The site on diphthine synthase (DPH5) poses a problem of mixed chemistry. It is a largely helical surface where acidic and amide side chains lie beside exposed leucines and aromatic rings, so an antibody must cover the greasy patches without stranding the polar groups around them. Nothing here was measured: all structures and outcomes come from a prediction model.

Target: MHFTESDAINVLTKCLDKPSDNSSKIKNISVQMIEKYVPMVRKALEDIRPLYNDSKEFQEVFENAELYINDAENFLKQGKDETAVLSIGYADGLVDALRIAKGIDPKM

Starting antibody Fv: VH: QVQLQQPGAELVKPGASVKLSCKASGYNITRHEMNWVKQRPGQGLEWIGNIRIILLLLNYNEKFKRKATLTVDTSSSTAYMQLSSLTSDDSAVYYCVRLRFSEYGRDYWGQGTLVTVSA VL: DIVMTQAAPSVSVTPGESVSISCRSSKSLQISSSVIYLYWFLQRPGQSPQLLIYRVSDRFSGVPDRFSGSGSGTAFTLRISRVEAEDVGVYYCLQITFYPYTFGAGTKLELK

Predicted complex (target, then binder):
Amino acid sequence: MHFTESDAINVLTKCLDKPSDNSSKIKNISVQMIEKYVPMVRKALEDIRPLYNDSKEFQEVFENAELYINDAENFLKQGKDETAVLSIGYADGLVDALRIAKGIDPKM
Amino acid sequence: QVQLQQPGAELVKPGASVKLSCKASGYNITRHEMNWVKQRPGQGLEWIGNIRIILLLLNYNEKFKRKATLTVDTSSSTAYMQLSSLTSDDSAVYYCVRLRFSEYGRDYWGQGTLVTVSA
Amino acid sequence: DIVMTQAAPSVSVTPGESVSISCRSSKSLQISSSVIYLYWFLQRPGQSPQLLIYRVSDRFSGVPDRFSGSGSGTAFTLRISRVEAEDVGVYYCLQITFYPYTFGAGTKLELK
């Protein structure tokens, strides 16, 4: 299971409601969602890595994905929830592209 | 081949600001990040911050958050760092650095700009 | 902030011998089973730093195989076999797992 379109919509919707009277509750929900999906994106990346062991041209893609995953955790610690969403979404997109290139269903 | 070009020196007065440039060539700057590092004479290295260029994400070391402002002009492939309210403690060599590397044979550090703050 | 400690500010070595330079982090750099972003740089006199080792143990392109890195968790080592005159300089470790990115204070390698 990894960060889905529905999960992205949920996080975005909650971020758009940030100025509301419930902003601290919305921030906590966004943090919990991202904290849940960061390990899932990381695992998905590591699960696909063996299919690319001989592919030096994709090493930069793996490096980018890893660093953007780490950035998402760091942005959460800084209270930058929207930035964390962007960072993990970008990394998940890179992982999905790697899966598609090998004929693997991105939702697995 | 990757090159990060920085001016060699800047002489500035206390209280002023300076905008340091780092021109990238030999690669697509937008697909990478740019980091800035400070080194006082005879001393170690200190990370100032970075900009992840494709998403324009900024991270600063808290020590430099009110001192440094990082920007990029993608059309000229140039990253900038502005240092404000300069004091003698800001006298140092400032490097731009691409820390995320591809595998072979490329420079990842600029040559550094020596900033000297004196009356 | 993660403190990166290089306990020895300098080491002296006879040419042709081997030396190890240590670097310790104040917190584990291992996030689950993922890659550890721990780097080693050499700054020769009058030059900018240059990358030697990335991800703990991977040699950067063009770096001689007499340089090797190892470690995990909080403890990391750069080993230099058959030290040569061109190896003189200051060696820094760097972590980029946690913001802010932090360098060790450096270990100066000198020849006896």

Numbering is sequential along each chain. Binder residues are labelled heavy-chain or light-chain, and the contact partners named are all the target's. Each step modifies the reference, the best design so far.

## Step 1: Leu57 and Tyr99

The changes are heavy-chain Leu57→Ser and light-chain Tyr99→His. The leucine rests on target Phe75, Thr83 and Ser87; the tyrosine hydrogen-bonds to Asp71 and, through its backbone, Asn74. Basically, the pair pushes predicted binding sharply downward. No reliable pose emerges, though shrinking both side chains plausibly costs packing.

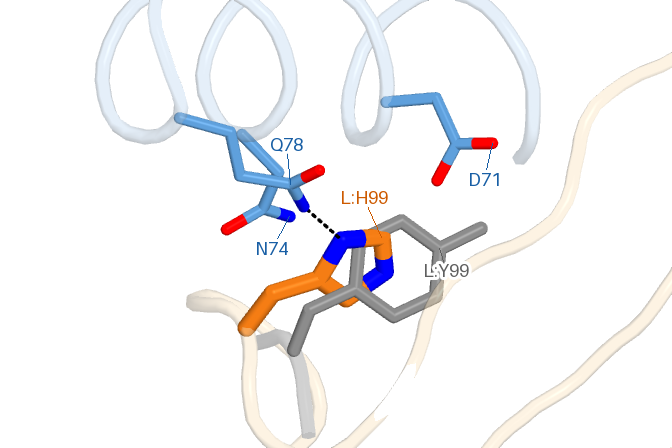
Light-chain Tyr99→His by Asp71, Asn74 and Gln78, with the old side chain gray, the new orange and target residues blue. Each close-up shows one of several predicted models, with close polar atoms joined by dashes; the description keeps to bonds found in a majority of the models.

## Step 2: Three aromatics

Heavy-chain Tyr104→Thr alters a contact with target Lys56. With it come light-chain Phe98→Tyr, which grazes Asn74 and Lys77, and Tyr99→Trp. The result is likely a poorer binder than the reference. Its placement is too uncertain to assign a cause.

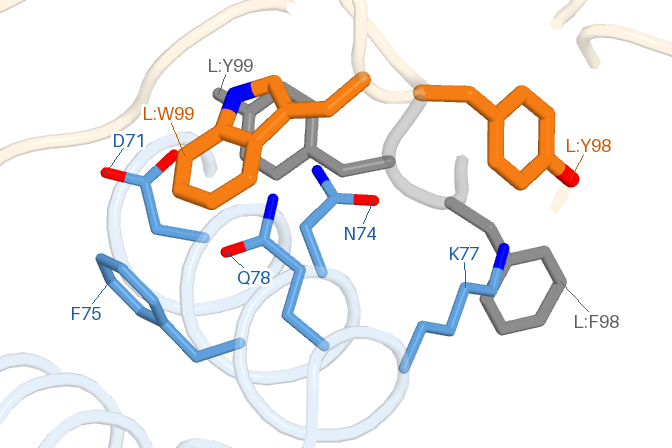
Light-chain Tyr99→Trp and Phe98→Tyr with target Asp71, Asn74, Phe75, Lys77 and Gln78.

## Step 3: Phe101, Ser32 and Tyr99

Light-chain Tyr99→Trp now accompanies heavy-chain Phe101→Ile and light-chain Ser32→Leu, whose original residues only brush target Glu63 and Arg42, respectively. Upon these changes, the complex is predicted to form far less readily. There is no dependable structure to explain why.

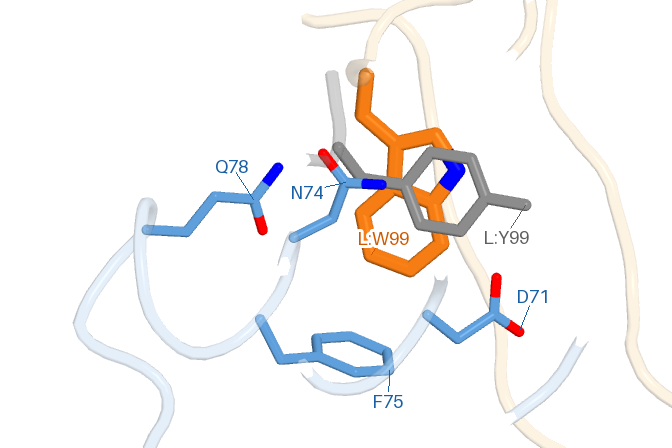
Light-chain Tyr99→Trp with target Asp71, Asn74, Phe75 and Gln78.

## Step 4: Leu55 and Tyr99

Heavy-chain Leu55→Gly removes a side chain lying against target Tyr68 and Tyr90, while light-chain Tyr99→Ile removes the ring beside Asp71. Benchmarked against the reference, the variant ranks far lower for predicted binding. The pose is unresolved, but lost hydrophobic cover at either position is a reasonable suspect.

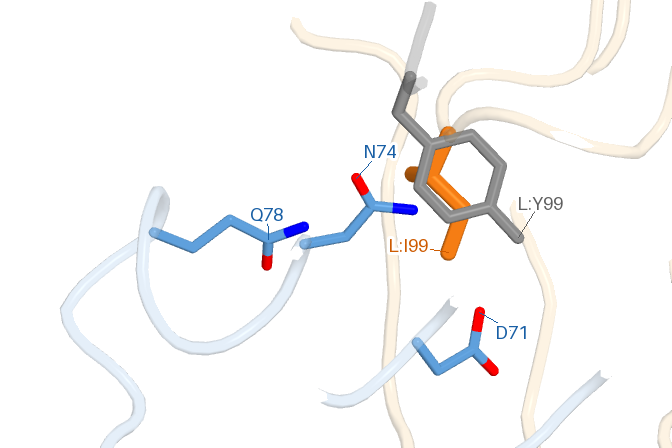
Light-chain Tyr99→Ile with target Asp71, Asn74 and Gln78.

## Step 5: CDR-H3

Heavy-chain Phe101→Val and Glu103→Leu replace residues that skim target Glu63 and lean on Lys56, respectively. In the model, this set underperforms the reference. It does not dock convincingly, though losing an acid near a lysine may contribute.

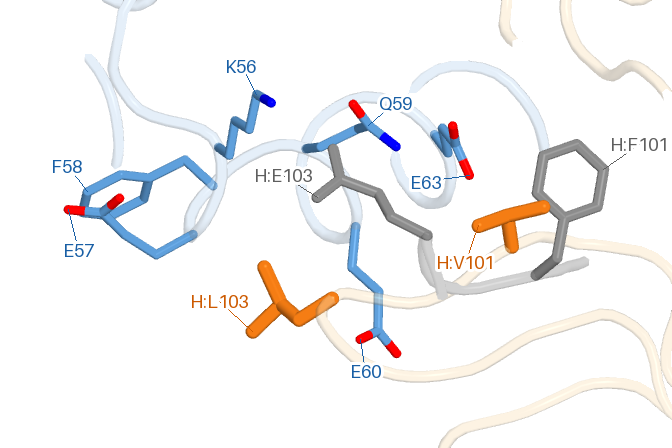
Heavy-chain Phe101→Val and Glu103→Leu with target Lys56, Gln59, Glu60 and Glu63.

## Step 6: Arg100, Val35 and Thr97

Heavy-chain Arg100→Pro replaces a residue that hydrogen-bonds to target Asn64 and covers Leu67. Light-chain Val35→Thr and Thr97→Ser alter a contact with Glu66 and a residue whose backbone bonds to Asn74. Basically, these three push predicted binding sharply upward, and become the reference.

The proline hardly reaches Glu63, the threonine has no stable partner, and the serine keeps the backbone bond. The pose shifts, however: heavy-chain His32 meets target Glu60, heavy-chain Phe101 covers Leu67, and heavy-chain Tyr104 reaches Gln59. Proline may set the loop in a better-fitting shape, but its contribution is not isolated.

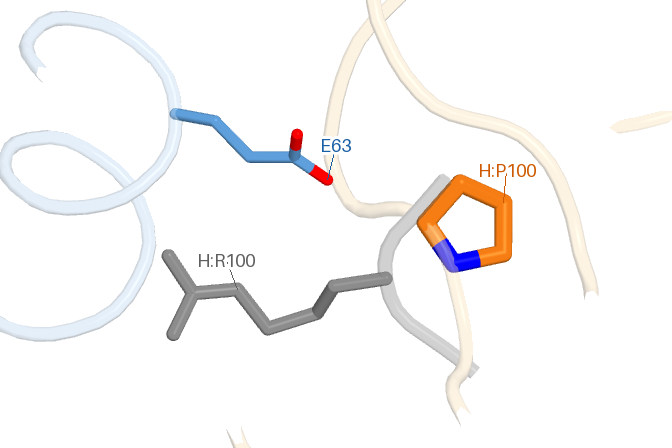
Heavy-chain Arg100→Pro near target Glu63, with the old binder laid onto the new pose.

## Step 7: Ile54 and Gly105

The changes are heavy-chain Ile54→Pro and Gly105→Gln. The isoleucine spans target Tyr68 and Tyr90, and the glycine just reaches Glu63. This is likely a poorer binder than the reference. Glutamine packs against Glu63 and new hydrogen bonds appear elsewhere, but proline holds only Tyr90. Losing cover on Tyr68, or glycine's flexibility, may outweigh the gains.

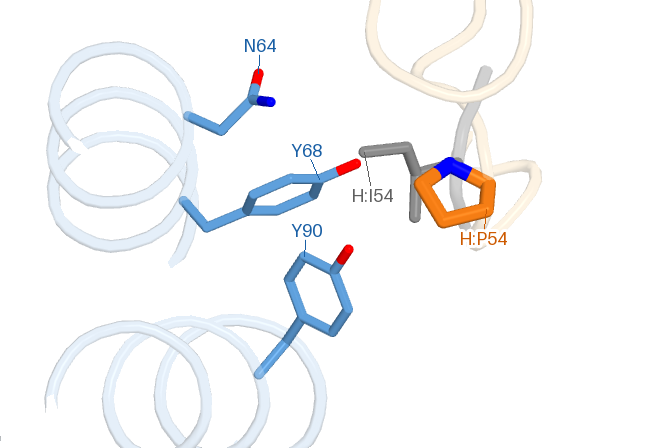
Heavy-chain Ile54→Pro with target Asn64, Tyr68 and Tyr90.

## Step 8: Phe101 and Tyr99

Heavy-chain Phe101→Ile and light-chain Tyr99→Trp return. The phenylalanine now sits on target Leu67 with a backbone bond to Glu63, and the tyrosine still bonds to Asp71. Upon these changes, the complex is predicted to form more readily, and both are kept.

Isoleucine retains those contacts and adds packing on Glu63 and Glu66. Tryptophan gives up the Asp71 hydrogen bond but extends to Phe75 and Gln78. Broader packing probably pays for the lost bond. Both changes were in step 3, so the shifted pose or the accompanying changes seem to matter.

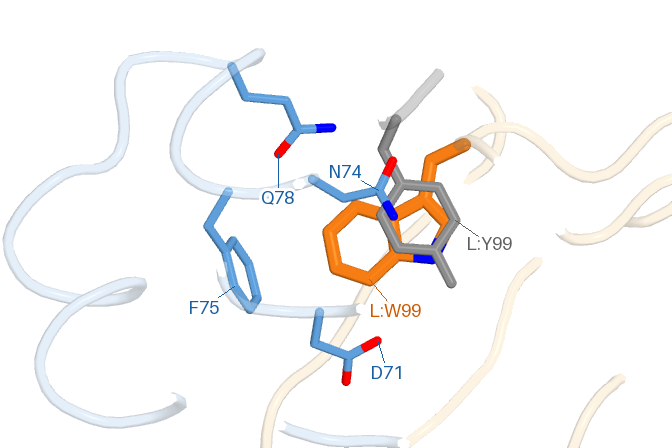
Light-chain Tyr99→Trp with target Asp71, Asn74, Phe75 and Gln78.

## Step 9: Glu33, Ile31 and Phe98

Heavy-chain Glu33→Gln changes a residue against target Leu67. Light-chain Ile31→Thr and Phe98→Tyr change one lightly touching Arg42, Asn70 and Glu73, and one against Lys77. Benchmarked against the reference, the variant ranks lower for predicted binding. All three keep their contacts, so the cost may be indirect: heavy-chain Arg31 loses its links to target Glu60 and Asn64, and heavy-chain Ile54 leaves Tyr68.

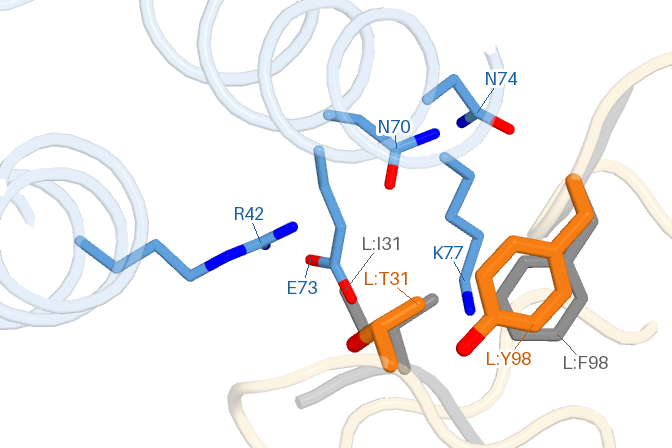
Light-chain Phe98→Tyr and Ile31→Thr with target Arg42, Asn70, Glu73 and Lys77.

## Step 10: Tyr104 and Ser32

Heavy-chain Tyr104→Thr removes a ring lying across target Gln59, Phe62 and Glu63; light-chain Ser32→Leu removes a hydrogen bond to Glu73. The pair is predicted to underperform the reference badly. Leucine finds Glu35 and Glu73, but threonine holds only Gln59, and heavy-chain Ile101 and Ser102 lose their backbone bonds to Glu63. The ring may brace that loop.

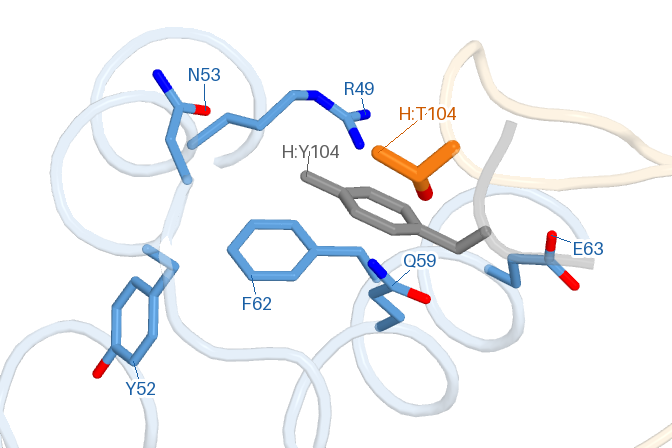
Heavy-chain Tyr104→Thr with target Arg49, Gln59, Phe62 and Glu63.

## Step 11: Ser32 and Phe98

Light-chain Ser32→Leu and Phe98→Tyr change the partners of target Glu73 and Lys77. Basically, they push modelled binding steeply downward. Tyrosine stays on Lys77, while leucine only grazes Pro39, and light-chain Tyr37 trades its bond to Asn70 for one to Arg42. The serine's hydrogen bond seems to be lost with little packing in return.

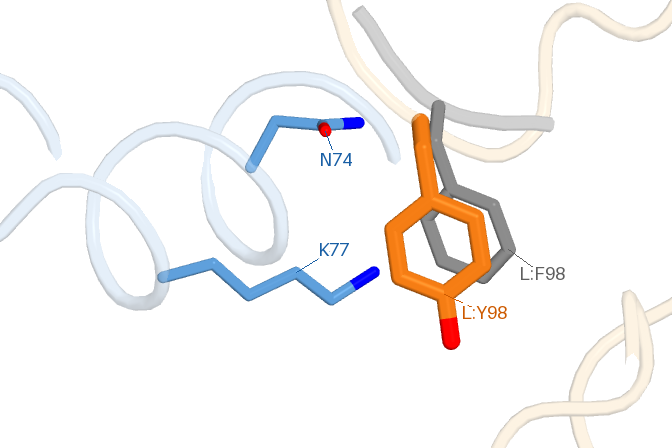
Light-chain Phe98→Tyr with target Asn74 and Lys77.

## Step 12: Ile31 and Ser32

Light-chain Ile31→Thr and Ser32→Leu combine a position loosely near target Arg42, Asn70 and Glu73 with its neighbour, bonded to Glu73. This is likely a better binder than the reference, and replaces it.

Threonine remains peripheral, but leucine now nestles against Glu35, Val38 and Glu73, bonding to Glu73 through its backbone. Light-chain Thr35 and Tyr37 both gain bonds to target Arg42. The smaller neighbour may let leucine settle, although neither change is tested alone.

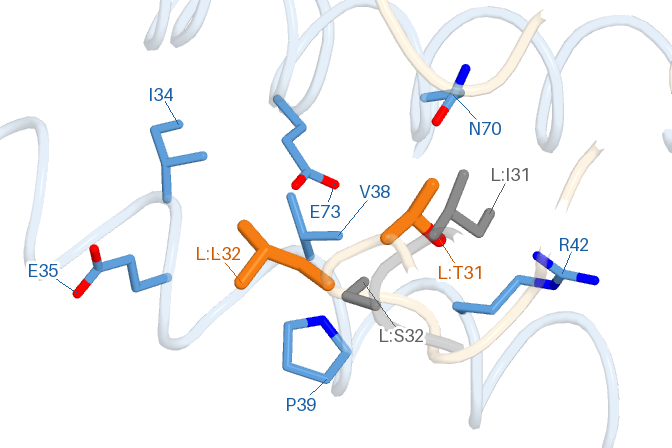
Light-chain Ser32→Leu and Ile31→Thr with target Glu35, Val38, Arg42 and Glu73.

## Step 13: Arg52 and Phe98

Heavy-chain Arg52→Tyr replaces a residue that lies on target Leu67 and Tyr68 and forms a salt bridge with Asp71. Light-chain Phe98→Asp replaces a ring against Glu73 and Lys77. Upon these changes, the complex is expected to form far less readily. Tyrosine hydrogen-bonds to Asp71 and aspartate pairs with Lys77, but heavy-chain Ile54 and Leu55 slip off Tyr68 and Tyr90, respectively. An exposed new salt bridge probably cannot repay the lost one and the lost packing.

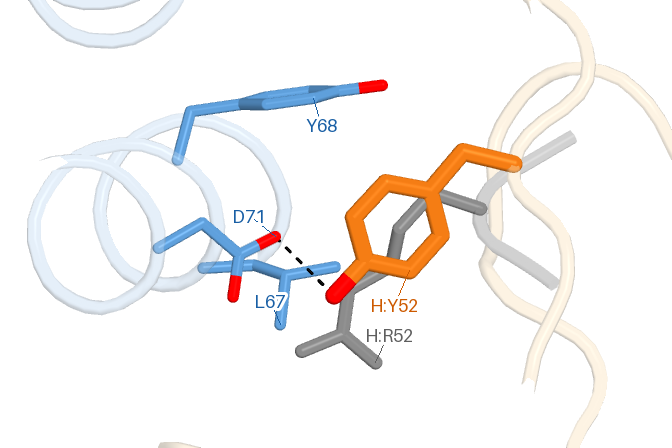
Heavy-chain Arg52→Tyr with target Leu67, Tyr68 and Asp71.

## Step 14: Glu33, Tyr104 and Leu32

The changes are heavy-chain Glu33→Trp and Tyr104→Ser, with light-chain Leu32→Asn. The glutamate skims target Leu67, the tyrosine covers Arg49, Gln59 and Phe62, and the leucine sits by Val38. Benchmarked against the reference, the variant ranks far lower for predicted binding. No trustworthy pose results; making two packing residues polar while adding bulk elsewhere could account for it.

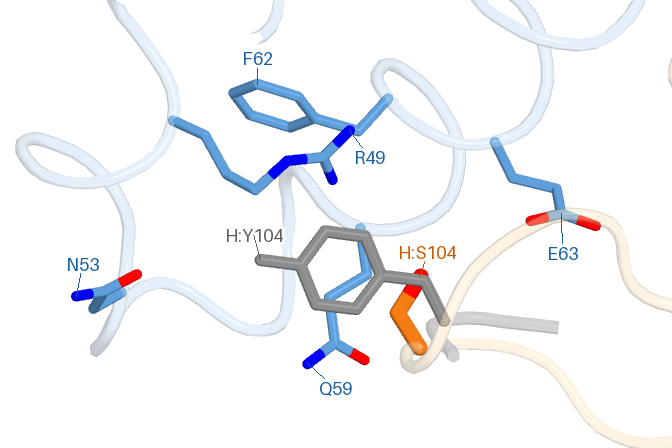
Heavy-chain Tyr104→Ser with target Arg49, Gln59 and Phe62, the variant laid onto the earlier design's pose.

## Step 15: Arg52, Ile101 and Tyr37

Heavy-chain Arg52→Asn and Ile101→Ser change the partner of target Asp71 and a residue covering Glu63, Glu66 and Leu67. Light-chain Tyr37→Ile removes hydrogen bonds to Arg42 and Glu66. In the model, this set falls far short of the reference. Asparagine bonds to Tyr68 and serine to the Glu63 backbone, but isoleucine keeps only Asn70. Asp71 now has heavy-chain Glu33 nearby and no salt bridge, which is probably unfavourable, and heavy-chain Ile54 and Leu55 again lose packing.

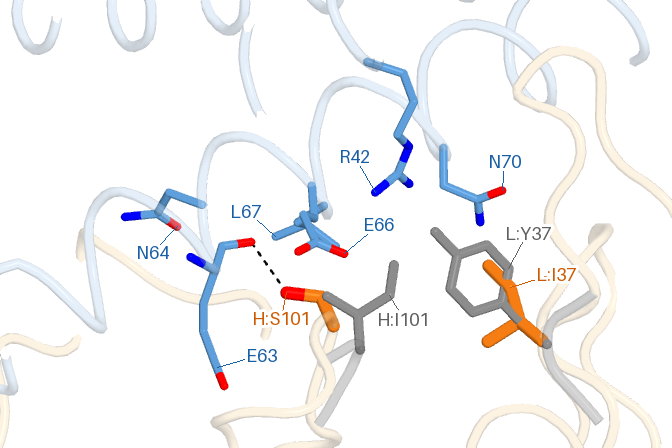
Heavy-chain Ile101→Ser and light-chain Tyr37→Ile with target Arg42, Glu63, Glu66, Leu67 and Asn70.

## What the target wants

The best design comes from step 12 and has a confidently modelled interface, with predicted binding far above the start. It carries heavy-chain Arg100→Pro and Phe101→Ile, and light-chain Ile31→Thr, Ser32→Leu, Val35→Thr, Thr97→Ser and Tyr99→Trp.

Final sequence: VH: QVQLQQPGAELVKPGASVKLSCKASGYNITRHEMNWVKQRPGQGLEWIGNIRIILLLLNYNEKFKRKATLTVDTSSSTAYMQLSSLTSDDSAVYYCVRLPISEYGRDYWGQGTLVTVSA VL: DIVMTQAAPSVSVTPGESVSISCRSSKSLQTLSSTIYLYWFLQRPGQSPQLLIYRVSDRFSGVPDRFSGSGSGTAFTLRISRVEAEDVGVYYCLQISFWPYTFGAGTKLELK

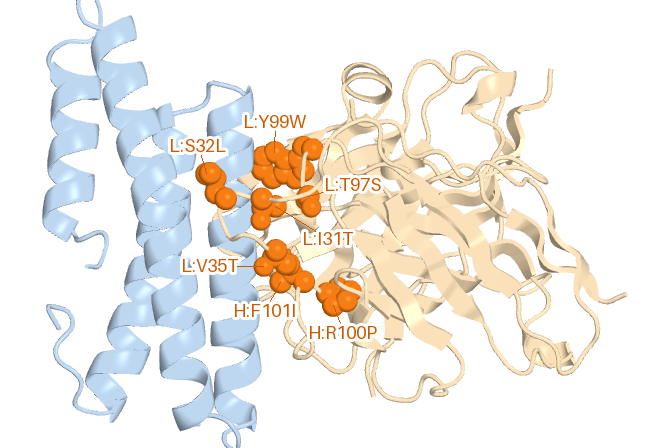
The final complex, target pale blue and binder pale orange, with side chains that differ from the start as orange spheres.

The predictions favor hydrophobic cover secured by polar contacts. Heavy-chain Ile54, Leu55 and Leu57 supply aliphatic packing over target Tyr68, Tyr90 and Phe75, with heavy-chain Arg52 countering Asp71. Heavy-chain Ile101 covers Leu67, heavy-chain Tyr104 lays a ring on Phe62, and the backbone of their loop bonds to Glu63.

They also favor a large aromatic at light-chain 99 over target Asn74 and Phe75, phenylalanine at light-chain 98 against Lys77, and light-chain Tyr37 bridging Arg42 and Glu66. Leucine at light-chain 32 suits Val38, but succeeds only alongside light-chain Thr31.

Every variant that replaces heavy-chain Arg52, shrinks heavy-chain Tyr104, trims the CDR-H2 hydrophobes or makes light-chain Phe98 more polar fares worse. Since the changes always come in groups, these are patterns to avoid rather than individually established penalties.